# Nanobody variants against a Bartonella lipoprotein

Target, a lipoprotein from Bartonella (possibly a single domain of it): MKKIIITTLLLCTAIVTAGCEKTYSVAEFKKDKKLMEEWNAKCGFAGTAKNCENLRLAQLELQKEYEANAEERIKRHNENMRKAKEEFFAEMEAEHKRRQAEIKKLKAEEKAKEQAEREAKERAEQNQNNN

Starting nanobody, numbered sequentially along the chain: QVQLVESGGGLVQAGGSLRLSCAASGRTSGILGMAWFRRAPGKEREFVAAISLLVGLTYYTDSVKGRFTISRDHAKNTVSLQMNSLRPEDTAVYYCAAGRLPSRRPERYGSWGQGTRVTVSA

Folding the sequences together gives this model.
Amino acid sequence: MKKIIITTLLLCTAIVTAGCEKTYSVAEFKKDKKLMEEWNAKCGFAGTAKNCENLRLAQLELQKEYEANAEERIKRHNENMRKAKEEFFAEMEAEHKRRQAEIKKLKAEEKAKEQAEREAKERAEQNQNNN
Amino acid sequence: QVQLVESGGGLVQAGGSLRLSCAASGRTSGILGMAWFRRAPGKEREFVAAISLLVGLTYYTDSVKGRFTISRDHAKNTVSLQMNSLRPEDTAVYYCAAGRLPSRRPERYGSWGQGTRVTVSA
Repeated sequence: MKKIIITTLLLCTAIVTAGCEKTYSVAEFKKDKKLMEEWNAKCGFAGTAKNCENLRLAQLELQKEYEANAEERIKRHNENMRKAKEEFFAEMEAEHKRRQAEIKKLKAEEKAKEQAEREAKERAEQNQNNN
Repeated sequence: QVQLVESGGGLVQAGGSLRLSCAASGRTSGILGMAWFRRAPGKEREFVAAISLLVGLTYYTDSVKGRFTISRDHAKNTVSLQMNSLRPEDTAVYYCAAGRLPSRRPERYGSWGQGTRVTVSA
């Protein structure tokens, strides 16, 4: 009853005058920031018209939705920070391992070079003994 | 905690303009209302203007409507008060306040700046 009557009245009222003020729902205010601004200028903190009541309810609902999501926003932020720290430490560990592997490689190359020189010297000595 | 720093106060002749700024820093995540109050010599703090940070709606005391404009700068996390057509009765220390929701009641705000003096000479 109320919703059907309100809808019909709003249509008739809107047609009759350009300045006629239709009643907007809480949902309509929540979707239309410009509408909120226009009615807020009329209502202030203390306005008692039906649209002022609906505007206040729209603001309250948006606030409650924002607060209800606050814990999830904090959780997402903390998880992102945790992942960033993990990536940072993983990169540091990878760099350390690359550095250690490079040192190992250089030491092995030195050792192989010394061994090759030793073996070449031994072959040269053997060739002298056979001649 | 939230720290509020006002700037922009000074001496101006009647009919002139000033722009006050309030920068918010610290733990601002729960703050969705900011306001300006003022205290003239020998008087109680009175509400001047407020803004909803969630939806951007603004509120003014009657004596400043049409002359003062409160606004926010999302990029700098600041709230400003543009004061035009200043009158000697606007002379006061202006305080920035922050809280969970905009309100004309000073007790609803949990954080306050130290104030900036505005003097309007005849």

All structures and outcomes here reflect a computational model's view of the interface rather than laboratory measurements.

1. The first candidate carries R104->P in the binder's CDR3, where arginine rests against target F45. The change strengthens predicted binding to the target and enters the parent sequence. Proline touches the same residue, so the contacts do not explain the gain; shedding a long, positively charged side chain may help.

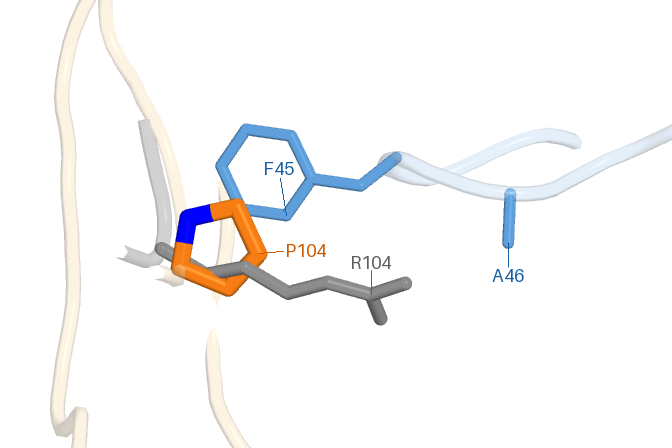
R104->P beside target F45 and A46, with the old side chain gray, the new one orange and target residues blue. These views use one predicted model apiece and draw its polar contacts as dashes; some don't hold up in repeat predictions, and the text doesn't count them.

2. Y59->R replaces a CDR2 tyrosine that lies against target N40, G44 and F45 and hydrogen-bonds to N40 and Q59. The effect on modelled binding is strongly negative, and the parent sequence stands. The candidate cannot be placed reliably on the target. Flexible, charged arginine is probably a poor substitute for an aromatic ring here.

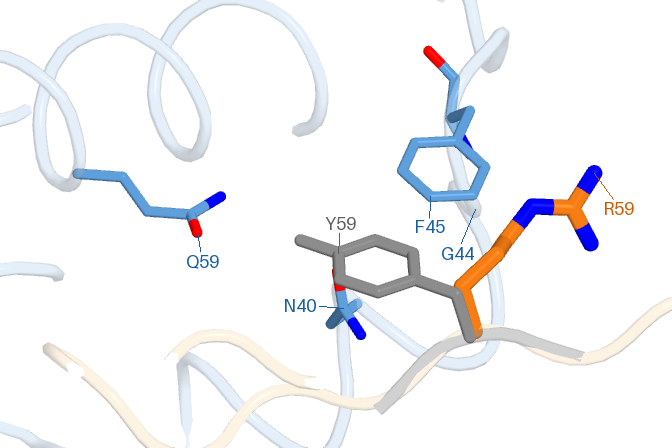
Y59->R overlaid on the parent's pose, with target N40, G44, F45 and Q59.

3. L57->Y alters a CDR2 leucine nestled among target M36, E37, N40 and Q59. Relative to the parent sequence, this candidate sharply reduces predicted binding and is dropped. No dependable pose emerges, which suggests that tyrosine's ring does not fit the space leucine fills.

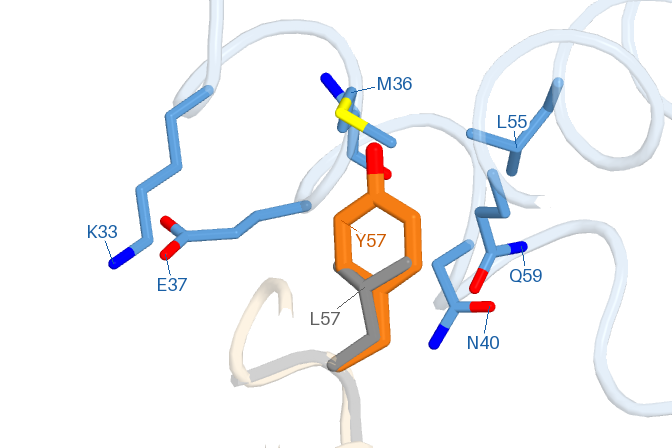
L57->Y overlaid on the parent's pose, with target residues including M36, E37, N40 and Q59.

4. Here A50->Y is examined, at a CDR2 alanine that only grazes target F45. Computed binding is greatly diminished by it, so alanine stays. The binder's placement becomes uncertain, perhaps because a large ring crowds the neighboring binder residues that meet target F45.

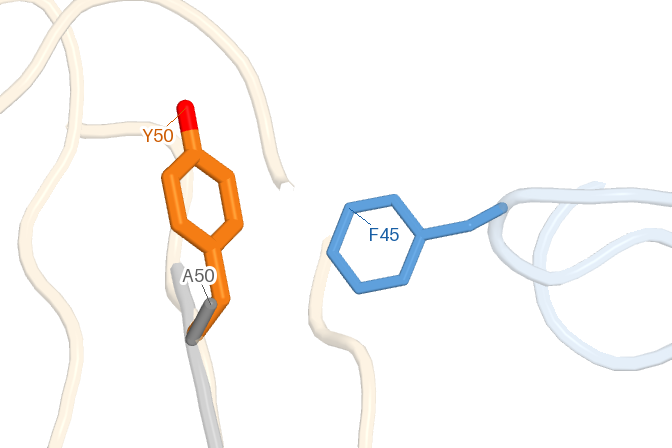
A50->Y overlaid on the parent's pose, with target F45.

5. L57->F returns to the binder leucine that contacts target M36, E37, N40 and Q59. With phenylalanine in place, the target is predicted to be engaged far worse than by the parent sequence, which is kept. Again no pose is trustworthy. Phenylalanine lacks tyrosine's hydroxyl, so the shape of the ring is the likelier problem for both.

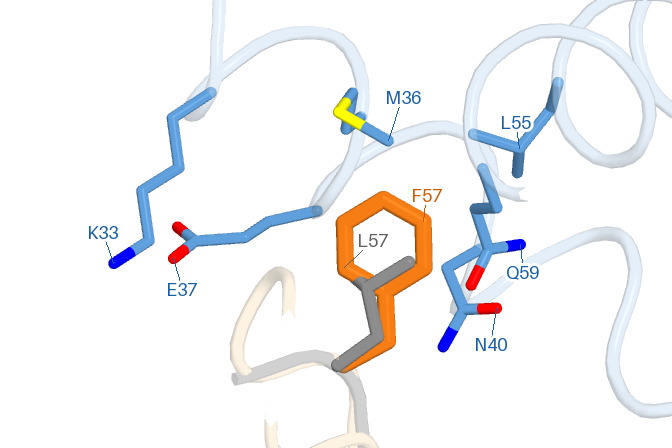
L57->F overlaid on the parent's pose, with target residues including M36, E37, N40 and Q59.

6. L32->F changes a CDR1 leucine that touches target Q63 and Y66. The model suggests that this leaves affinity higher than before, and F32 joins the parent sequence. The ring keeps both contacts and reaches target E67, although binder L101 eases away from target Q63. Broader coverage of this helix face probably accounts for the gain.

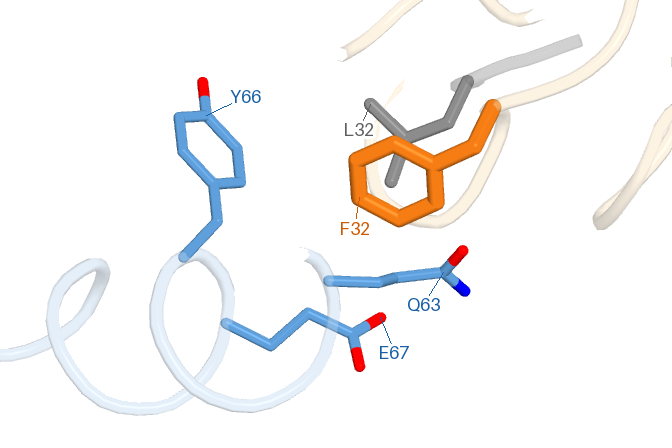
L32->F with target Q63, Y66 and E67.

7. T58->N affects a CDR2 threonine whose backbone hydrogen-bonds to target N40. The change weakens predicted binding and is not kept. The backbone bond survives, and binder R72 no longer sits near the like-charged target K33, so the contacts do not explain the loss. Threonine's branched side chain may help hold the local backbone in shape.

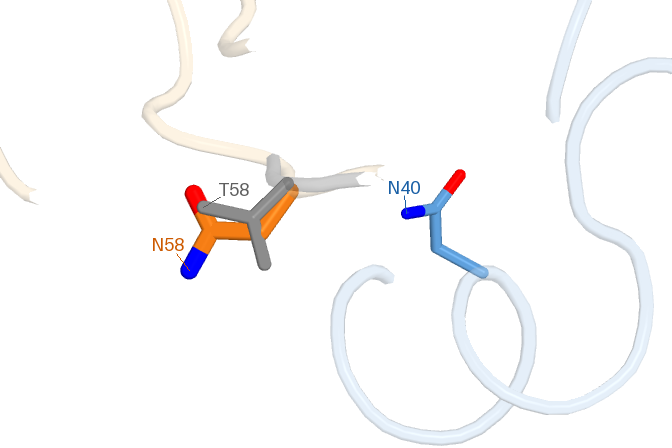
T58->N with target N40.

8. L57->V shortens the binder side chain lying among target M36, E37, N40 and Q59. Its effect on computed binding is strongly negative, and leucine is retained. The model finds no convincing arrangement for the complex. Valine is hydrophobic too, but it branches closer to the backbone and probably cannot reach the same surfaces.

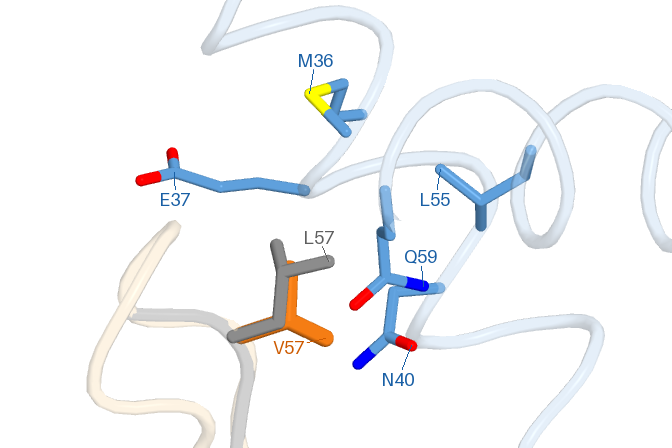
L57->V overlaid on the parent's pose, with target M36, E37, N40, L55 and Q59.

9. F32->N replaces the CDR1 ring covering target Q63, Y66 and E67. This candidate reduces predicted binding relative to the parent sequence, so F32 stays. Asparagine touches and hydrogen-bonds to target Q63 but loses the other two contacts; binder L101 regains that glutamine while binder L54 loses it. One hydrogen bond apparently cannot replace the ring's broad packing.

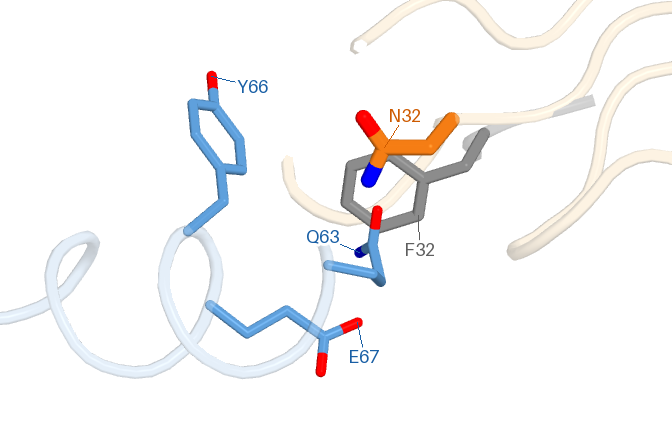
F32->N with target Q63, Y66 and E67.

10. Here A50->Y is examined in the parent sequence that now carries F32, with the alanine still just brushing target F45. Modelled binding is greatly diminished, and the change is discarded. Despite its size, tyrosine makes no consistent contact with the target, so its bulk may simply disturb the surrounding binder surface.

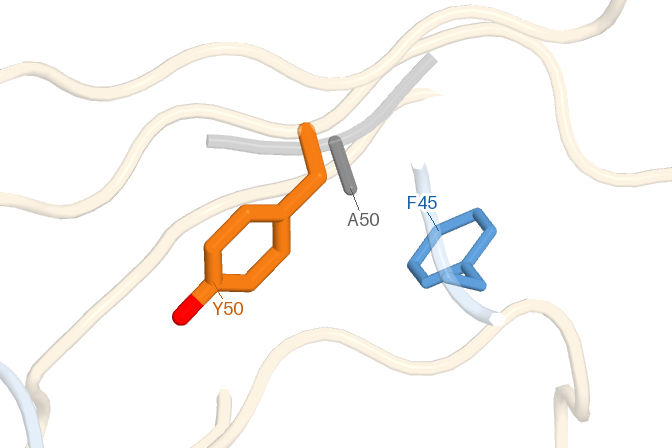
A50->Y with target F45.

11. Y59->W exchanges the CDR2 tyrosine that hydrogen-bonds to target N40 and lies against N40, G44 and F45. With tryptophan in place, the target is predicted to be engaged about as well as by the parent sequence, which keeps Y59. Tryptophan reproduces these contacts, suggesting that either aromatic side chain can supply the flat surface and hydrogen bond.

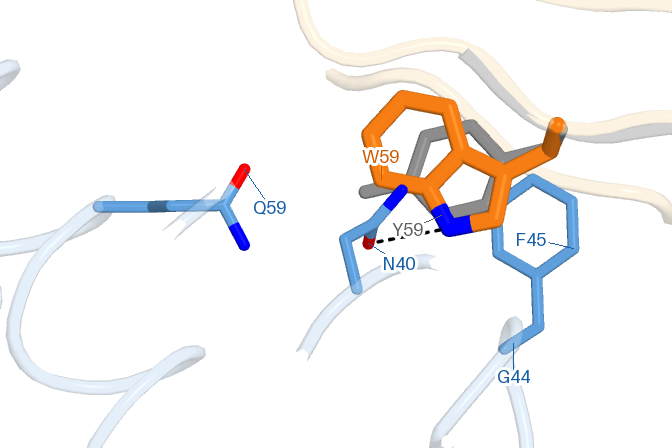
Y59->W with target N40, G44, F45 and Q59.

12. R100->S replaces a CDR3 arginine that forms a salt bridge with target E67. The model suggests that this leaves affinity about where it was, and the parent sequence keeps R100. Serine loses the bridge and only skims target Q63. The charge pair seems to add little, as is common where water competes for both partners.

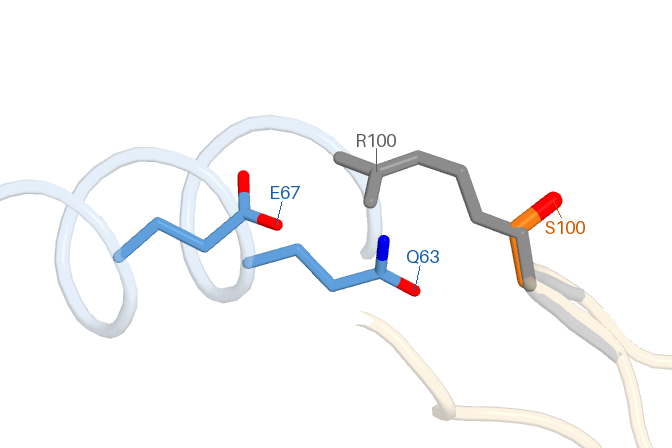
R100->S with target Q63 and E67.

13. L101->R changes a CDR3 leucine in marginal contact with target L60 and Q63. It strengthens predicted binding and is carried forward. Arginine settles against target L60 with no new salt bridge, so the benefit may come from its longer side chain reaching a surface that leucine hardly meets.

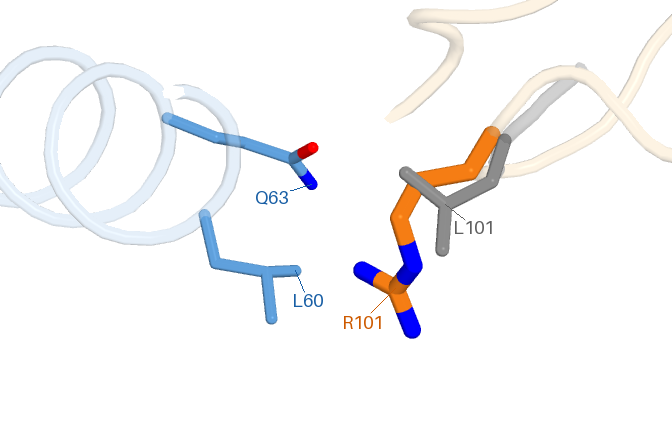
L101->R with target L60 and Q63.

14. L54->Y alters a CDR2 leucine seated against target L62, Q63 and Y66. The effect on computed binding is negative, and leucine stays. Tyrosine retains only a glancing contact with target Y66; binder V55 picks up target L62, while binder R101 loses target L60. The larger ring probably cannot sit as closely along the helix.

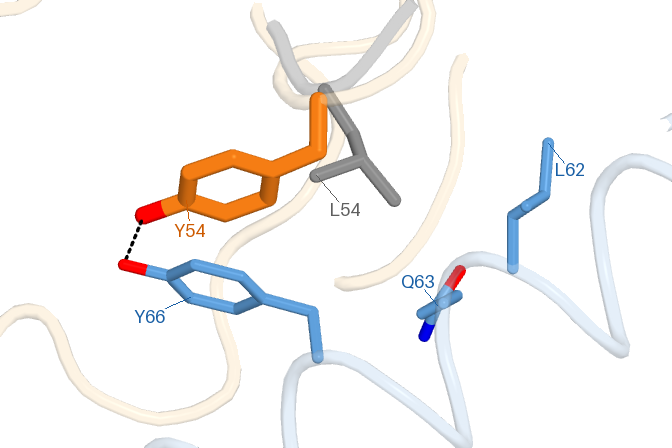
L54->Y with target L62, Q63 and Y66.

15. L57->M puts an unbranched side chain where the binder's leucine meets target M36, E37, N40 and Q59. Relative to the parent sequence, this candidate greatly reduces predicted binding and is set aside. Methionine holds only target M36 and N40, the binder shifts position, and its R101 leaves target L60. Leucine's particular shape appears to matter beyond size or hydrophobicity.

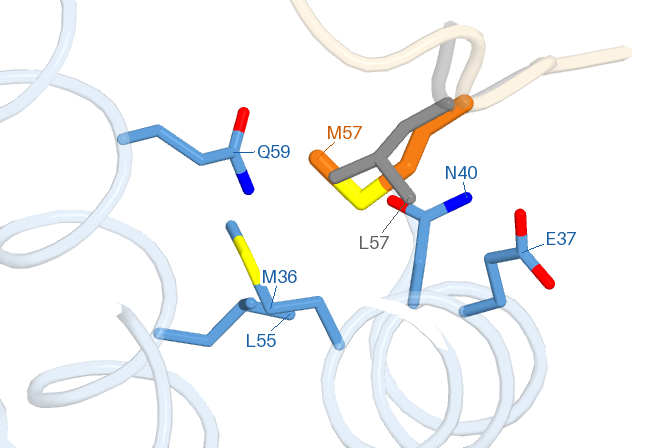
L57->M with target M36, E37, N40, L55 and Q59.

16. Here P104->D is examined, at the CDR3 proline resting on target F45. Predicted binding is essentially unaffected, and the parent sequence keeps proline. Aspartate makes the same contact. Since such different residues fare alike, the earlier gain here may owe more to removing arginine than to proline's rigidity.

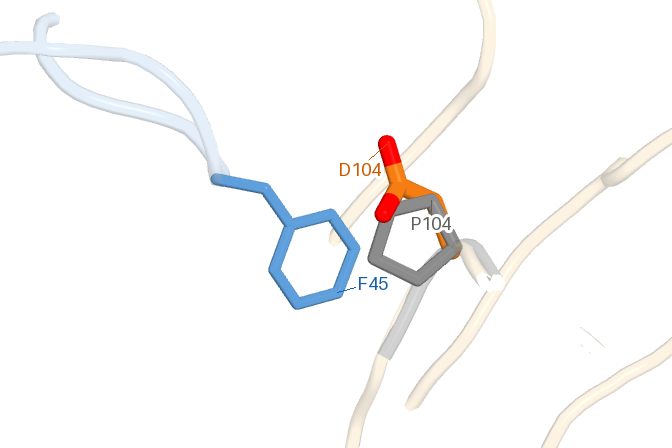
P104->D with target F45.

The best design combines R104->P, L32->F and L101->R. It has a confidently modelled interface and ranks far above the starting nanobody in predicted binding.

Final sequence: QVQLVESGGGLVQAGGSLRLSCAASGRTSGIFGMAWFRRAPGKEREFVAAISLLVGLTYYTDSVKGRFTISRDHAKNTVSLQMNSLRPEDTAVYYCAAGRRPSPRPERYGSWGQGTRVTVSA

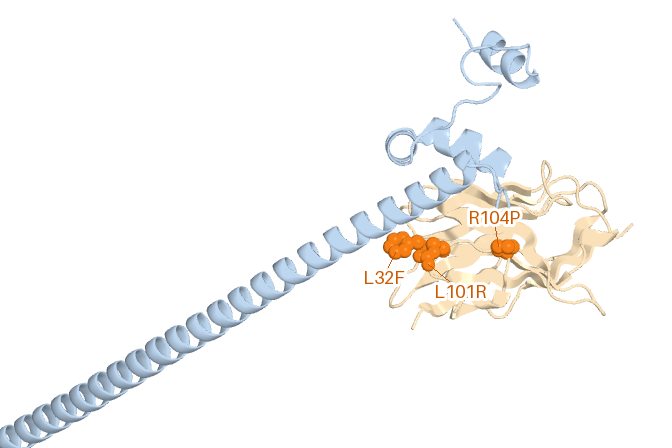
The whole final complex, with the target pale blue, the binder pale orange and side chains that differ from the start as orange spheres.

Against this target, the predictions favor close, shape-matched packing, with CDR2 at its center. Binder position 57 is especially demanding: leucine fits among target M36, E37, N40 and Q59, whereas shorter, unbranched and aromatic replacements all fare far worse. Position 59 favors an aromatic residue, tyrosine or tryptophan, against target N40, G44 and F45. Binder F47, P102 and P104 also gather around target F45, with proline or aspartate preferred over arginine at 104.

Along the target helix that carries L60 through E67, the predictions favor a binder with phenylalanine at 32, leucine at 54 and arginine at 101, while the salt bridge from binder R100 appears dispensable. Threonine is preferred to asparagine at binder position 58, even though the contact there comes from the backbone. The binder changes that the predictions argue against are replacing L57, putting a bulky tyrosine at 50 or 54, placing arginine at 59, and trading the ring at 32 for a small polar side chain.